Mutations in a minibinder against a 3-hydroxyacyl-ACP dehydratase

A phenylalanine lies on one strand of the target, a 3-hydroxyacyl-ACP dehydratase from Streptomycetaceae, in a region that also includes a helix bearing leucines and a glutamate. A 63-residue minibinder was mutated against this protein, and each trial was compared with the parent sequence, the best design up to that point. All structures and changes in binding came from computation, and none was checked experimentally.

Target sequence: MTQHHPDPGDLLPYGYPALHVDRIVRHTPGALEAVKAVTYHELDSHLGSARPGRFPATLALESFLQACGLLVLQESEDAGGQLLIFGSARGVRVLGAVGAGELLVHNVELVDRDEETATFTGRSRAAGDGRVVLEVDRAITLIRPAGSLDAGAA

Starting binder: MKQKIIFYNADGSINPGVTIILEFEDDKKSLMTDEEKMEFPKLKQKKVVEKYDKVASTEFINL

Predicted structure:
């Protein structure tokens, strides 16, 4: 680590409890590593109870996609002027899980980007033993001007 | 499992700015249950419906 990275909450339009990325650990052109610290309060089965005592797979995927958004915003000249909207995810595999006190580490890579979309690949692992938790072959994020969801936008 | 969510404007046309496609691997290596695969699209559908005033209805399609 050679550089301080911005806090995810300062870049993403999320706060507690919707924000699921705690820190950017590494950023290089087209690639980002970010982490999510998992707590006991997040092991609830509110999105499904398939794995009691584990971070839900749906939140792990959401956390991964937020890391993709951070990569776009970190490489944007006008991050505050952009709205990121989830478009698609393909090749989604959940291969493990994490529990309270563990870190979920996302490594995301930008495959392609134009003015309207960004395409990613990557995977998420548990920090301690490196076991793979999630793989995503291709995720697409839509890029729109900030304010596109506001009533009266021109 | 491959799923598509289509968002419709009040006039019945497809909203071209928001269409969601999710493709979860169906092989036995993936630990994501069928219930979780169904819940994630609903989460994203809900976020879109809550944010877009133009969206009048949605259609959930299994591909």
């Amino acid at each position: 680590m050679t550089q301080h990275h911005p806090d995810p909450g300062d870049l993403l339009p999320y706060g507690y409890p919707a924000l699921h990325v705690d820190r950017i650990v590494r950023h290089t052109p087209g690639a980002l590593e970010a982490v999510k610290a998992v707590t006991y309060h997040e092991l609830d089965s509110h999105l499904g109870s398939a794995r009691p005592g584990r971070f839900p797979a749906t939140l792990a995927l959401e956390s991964f996609l937020q890391a993709c958004g951070l990569l776009v915003l970190q490489e944007s000249e006008d991050a505050g002027g952009q709205l990121l909207i989830f478009g698609s995810a393909r090749g989604v595999r959940v291969l493990g899980a994490v529990g309270a006190g563990e870190l979920l580490v996302h490594n995301v890579e930008l495959v392609d980007r134009d003015e309207e979309t960004a395409t990613f690949t990557g995977r998420s692992r548990a920090a301690g033993d490196g076991r793979v938790v999630l793989e995503v072959d291709r995720a697409i994020t839509l890029i729109r001007p900030a304010g596109s969801l506001d009533a009266g936008a021109a | 499992m491959k799923q598509k969510i289509i968002f419709y404007n009040a006039d019945g046309s497809i909203n071209p700015g928001v269409t969601i496609i999710l493709e979860f691997e169906d092989d036995k290596k993936s630990l994501m249950t069928d219930e979780e695969k169904m819940e994630f699209p609903k989460l994203k559908q809900k976020k879109v419906v809550e944010k877009y005033d133009k969206v009048a209805s949605t259609e959930f399609i299994n591909l």

In trial 1, the K29P/K44M variant was predicted to bring neither gain nor loss. The mutations removed positive charges from a binder loop and the binder helix. Neither the starting design nor the variant could be placed reliably on the target, so no contacts could be compared, and the parent was kept.

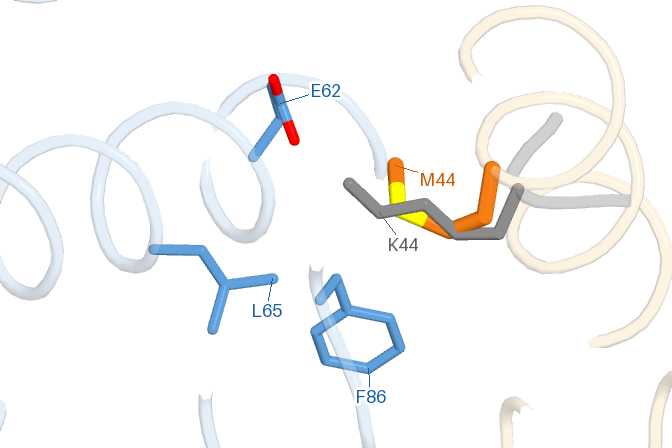
K44M near target E62, L65 and F86, with the old side chain in gray, the new one in orange and target residues in blue. Dashes in these pictures mark polar contacts in a single prediction; the text counts only contacts that most of the models share.

In trial 2, F24L was computed to be unfavorable for binding and was discarded. It replaced an aromatic ring on the binder's second strand with a smaller aliphatic group. The binding mode remained uncertain, leaving the decline unexplained.

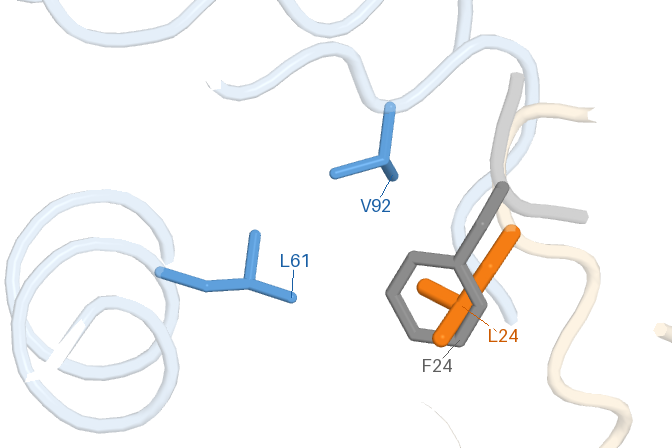
F24L near target L61 and V92.

In trial 3, the L22W/E23Y/S30L complex was predicted to bind less tightly than the parent complex. Two large aromatics entered the same strand and a leucine entered the following loop. Again no dependable placement emerged, and the starting sequence remained the parent.

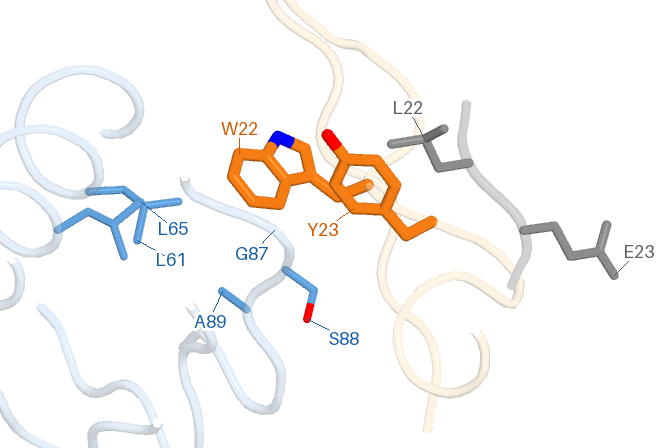
E23Y and L22W near target L61, L65, G87, S88 and A89, with the old binder laid onto the new pose.

In trial 4, E25V/K47A likely ranked above the parent as a binder, and both mutations were carried forward. A defined complex now appeared. Binder V25, just past the second strand, packed against target G91, V92 and R93 and formed a backbone hydrogen bond with V92. Valine favors extended backbones, which may have helped this pairing. A47, in the binder helix, made no persistent contact.

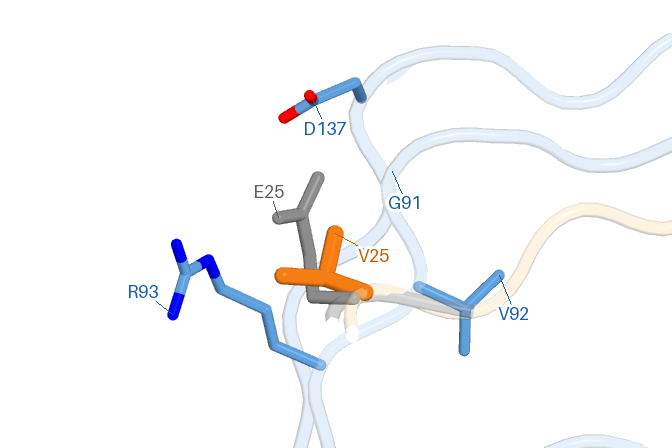
E25V near target G91, V92, R93 and D137.

In trial 5, the L22I/K54E variant was predicted to bind better and became the parent. Binder L22 had contacted target F86 and A89, whereas I22 contacted only F86. Loop position 54 exchanged a marginal contact with target A153 for one with L149, and binder E23 gained a hydrogen bond to the target G91 backbone. Isoleucine's preference for strands may have helped, but the two mutations were not separated.

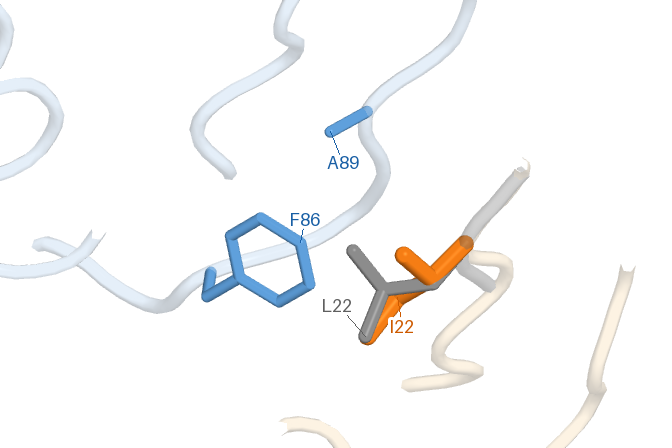
L22I near target F86 and A89.

In trial 6, A47K had essentially no computed effect on binding, and the parent was retained. The restored lysine formed a salt bridge with target E62 where alanine had made no lasting contact. The cost of desolvating the charges may have offset their attraction. This result suggested that E25V accounted for the gain in trial 4.

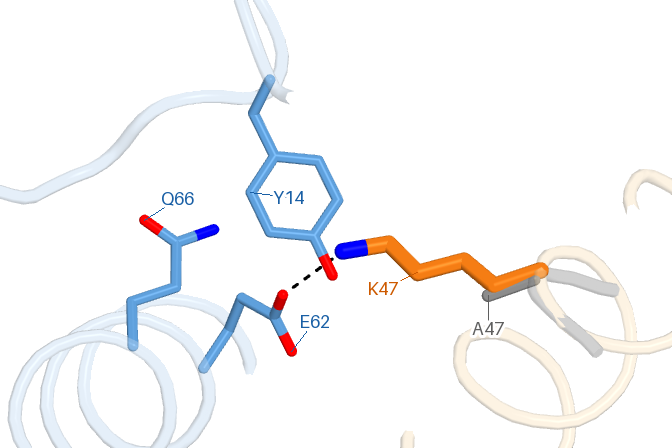
A47K near target Y14, E62 and Q66.

In trial 7, the K44Q/E54K complex was modelled as less tightly bound than the parent complex and was rejected. On the binder helix, Q44 still lay against target F86, but the former salt bridge with E62 became a hydrogen bond. K54 packed more fully on target L149, and binder F40 gained contact with F86, while E23 lost its hydrogen bond to target G91. Weaker charge pairing was a plausible cause, though it was not isolated.

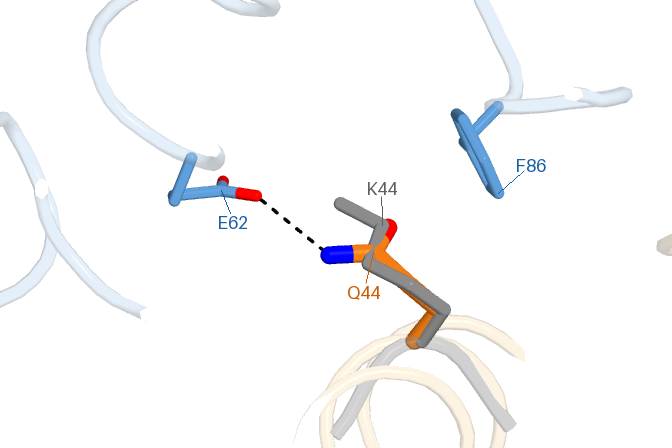
K44Q near target E62 and F86.

In trial 8, I22Q/Y52V was expected to rank far below the parent as a binder and was set aside. Binder I22 had rested on target F86, and the loop residue Y52 on target I85 and L149. With one made polar and the other much smaller, the binder could no longer be placed with confidence, consistent with weakened hydrophobic packing at two places.

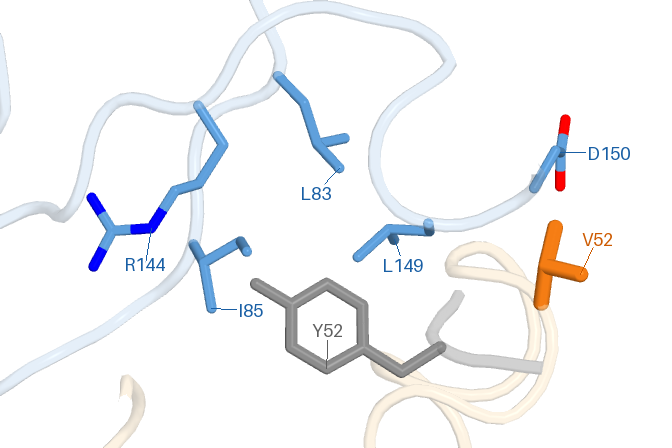
Y52V near target L83, I85, R144, L149 and D150, with the variant laid onto the earlier design's pose.

In trial 9, the I20E/V25I/E54L variant was predicted to bind far worse and was dropped. No reliable complex remained. Binder I20 had packed on target F86 from the second strand, V25 had paired with target V92, and E54 had only grazed target L149. Placing a charge against the phenylalanine seemed the likeliest cause, since the other mutations were conservative or peripheral.

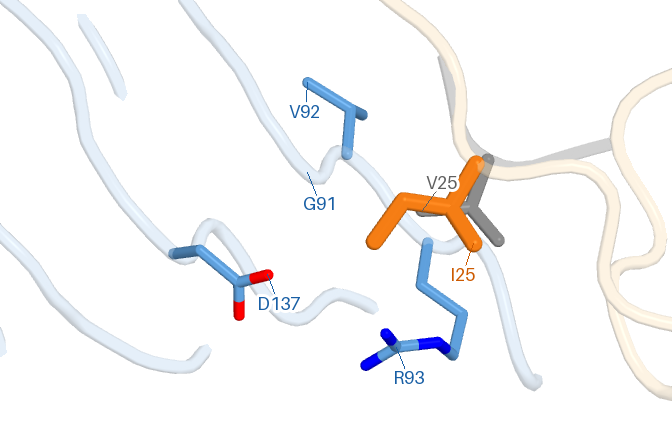
V25I near target G91, V92, R93 and D137.

In trial 10, P41L/A47K/E54K was computed to be favorable for binding, and all three mutations were adopted. K47 again bridged to target E62. K54 left its slight contact with target L149 to pack on D150 and form a backbone hydrogen bond with it. Binder I22 gained target A89 and V92, and binder E36 gained a backbone hydrogen bond to target T58, while binder F24, M32 and F40 lost contacts with the target helix. Position 41 had no steady contact before or after, but removing proline may have stabilized the binder helix. Neither lysine had produced a gain in earlier trials, which pointed to P41L or the combination.

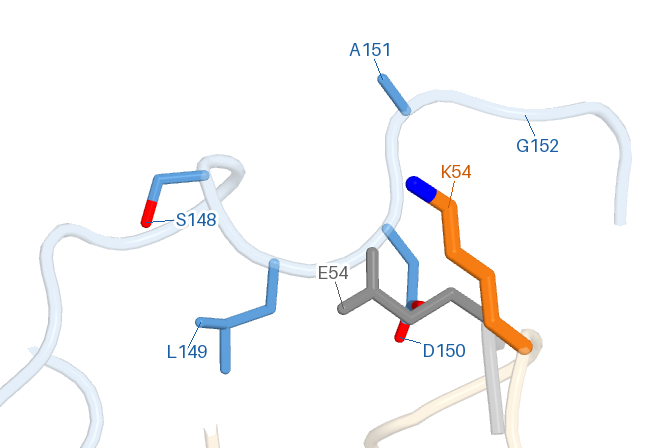
E54K near target S148, L149, D150, A151 and G152.

In trial 11, the S30W/K44P/K47V complex was predicted to bind far less tightly than the parent complex and was rejected. Binder S30 had only brushed target V94, but both lysines had paired with target E62, and K44 had also packed on F86. The variant had no well-defined binding mode. Besides removing both charges, it introduced a proline that could have distorted the helix.

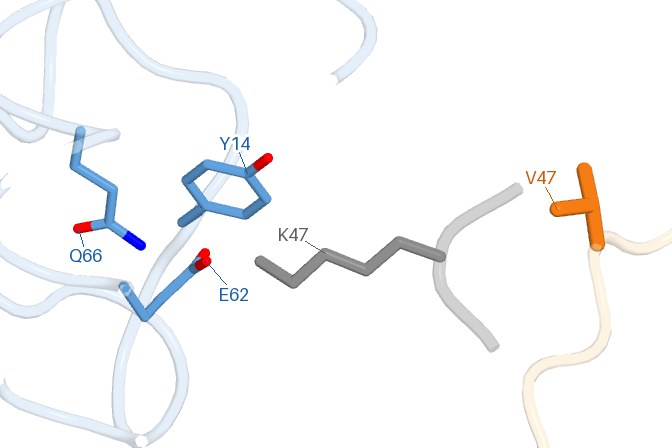
K47V near target Y14, E62 and Q66, with the variant laid onto the earlier design's pose.

In trial 12, E23L/D53A likely ranked far below the parent as a binder and was not kept. Binder E23 had paired its backbone with target A89, G91 and V92 and made a further hydrogen bond to G91. L23 retained only the A89 pairing and the packing on target R90, whose positive charge it could not complement. In the binder loop, A53 lost the aspartate's packing and backbone hydrogen bond with target D150, along with their like-charge pairing. Binder I22 also lost target V92, suggesting that the paired strands had partly separated.

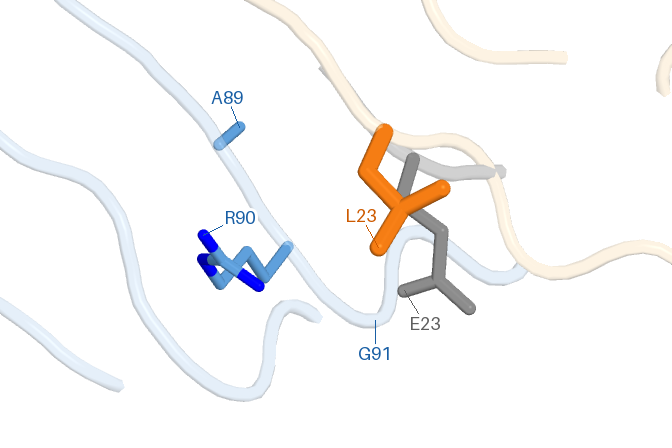
E23L near target A89, R90 and G91.

In trial 13, the I21H/S30L/D53N variant was predicted to bind worse and was dropped. H21 preserved the backbone pairing with target G87 and A89, and L30 remained peripheral. N53 removed the like charge beside target D150 but lost the backbone hydrogen bond there. Binder I22 lost target F86, and binder L31 lost its backbone pairing with target V94. These losses may have outweighed new packing by binder F24 on target L61 and binder K51 on target L83.

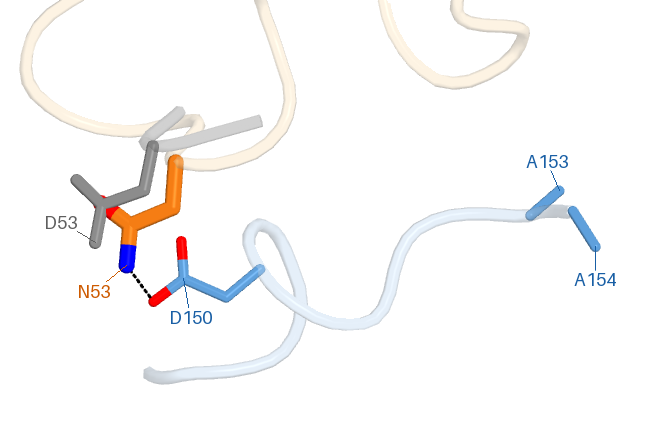
D53N near target D150, A153 and A154.

In trial 14, Y52F was favorable for predicted binding and entered the parent sequence. The ring stayed on target L149 but no longer contacted I85. Binder K51 gained packing on target L83, while binder L31 lost a backbone hydrogen bond to target R51. Removing the hydroxyl may have suited the nonpolar surroundings, although the contacts alone did not explain the gain.

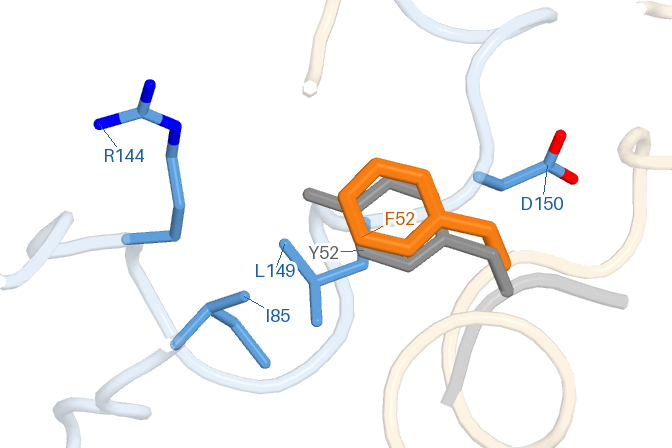
Y52F near target I85, R144, L149 and D150.

In trial 15, the F40S/L43D complex was computed to bind far less tightly than the parent complex and was rejected. From the binder helix, F40 had spanned target T58, L61, L65 and F86, whereas S40 reached only T58. L43 had packed on target E62, and D43 placed a negative charge beside that glutamate. Binder I22 also lost target A89 and V92. Lost hydrophobic contact and charge repulsion could both have contributed.

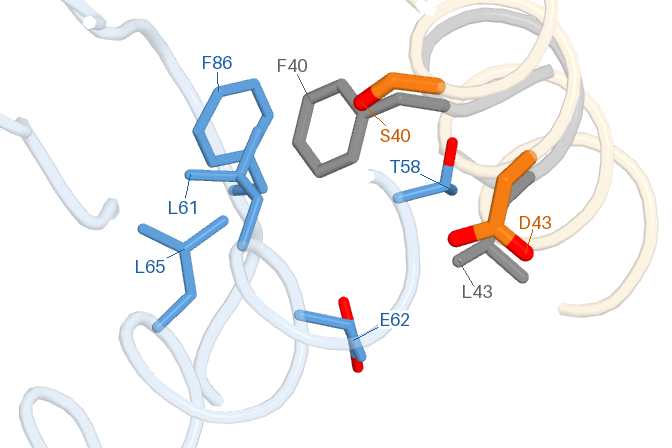
F40S and L43D near target T58, L61, E62, L65 and F86.

In trial 16, T19H/F52Y/D53G was expected to rank below the parent as a binder and was discarded. H19, in the loop before the second strand, made only glancing contacts, as threonine had. Y52 added target L83 and I85 to its L149 contact, and G53 removed the like charge near target D150. The contacts did not account for the decline, but it agreed with the preference for phenylalanine in trial 14.

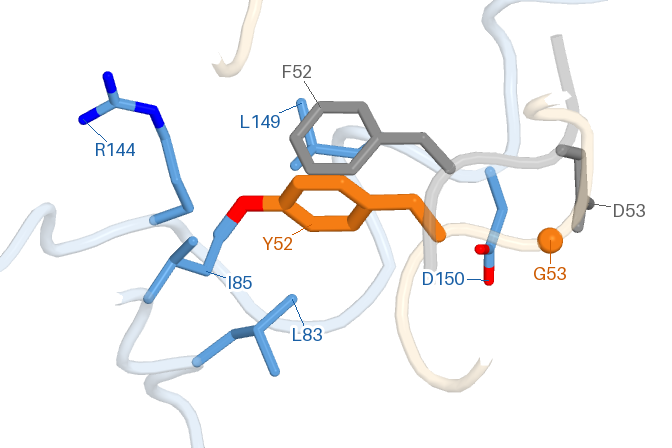
F52Y and D53G near target L83, I85, R144, L149 and D150.

The best design was that of trial 14, which had a confidently modelled interface and was predicted to bind far better than the start. It carried L22I/E25V/P41L/Y52F, with positions 47 and 54 returned to lysine.

Final binder: MKQKIIFYNADGSINPGVTIIIEFVDDKKSLMTDEEKMEFLKLKQKKVVEKFDKVASTEFINL

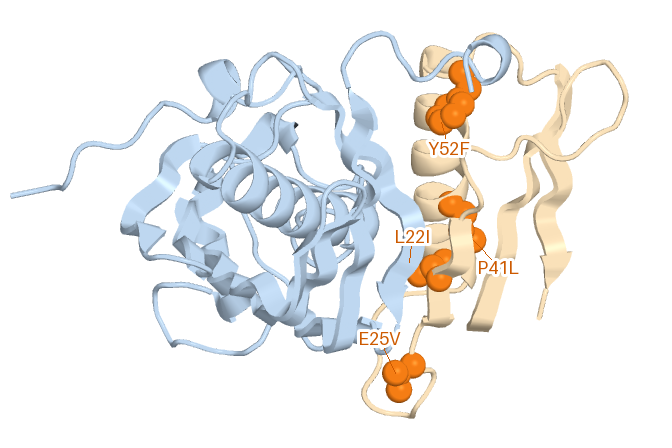
The whole final complex, with the target in pale blue, the binder in pale orange and side chains that differ from the start as orange spheres.

Overall, the predictions favored a binder whose residues 21 to 25 paired backbone to backbone with target G87 to V92, with glutamate at 23 and valine at 25, and whose L31 paired with target V94. They favored hydrophobic side chains around target F86, supplied by binder I20, I22 and F40, and phenylalanine at 52 against target L149. Target E62 was best matched by binder L43 and K44, while the additional salt bridge from K47 gave no benefit alone. Variants with polar or charged residues at binder positions 20, 22 or 40, an acid beside target E62, or proline at binder position 44 were strongly disfavored. Binder D53 lay near target D150, yet all three variants that removed it ranked lower. Most of these preferences were inferred from combined mutations and remained tentative for any single position.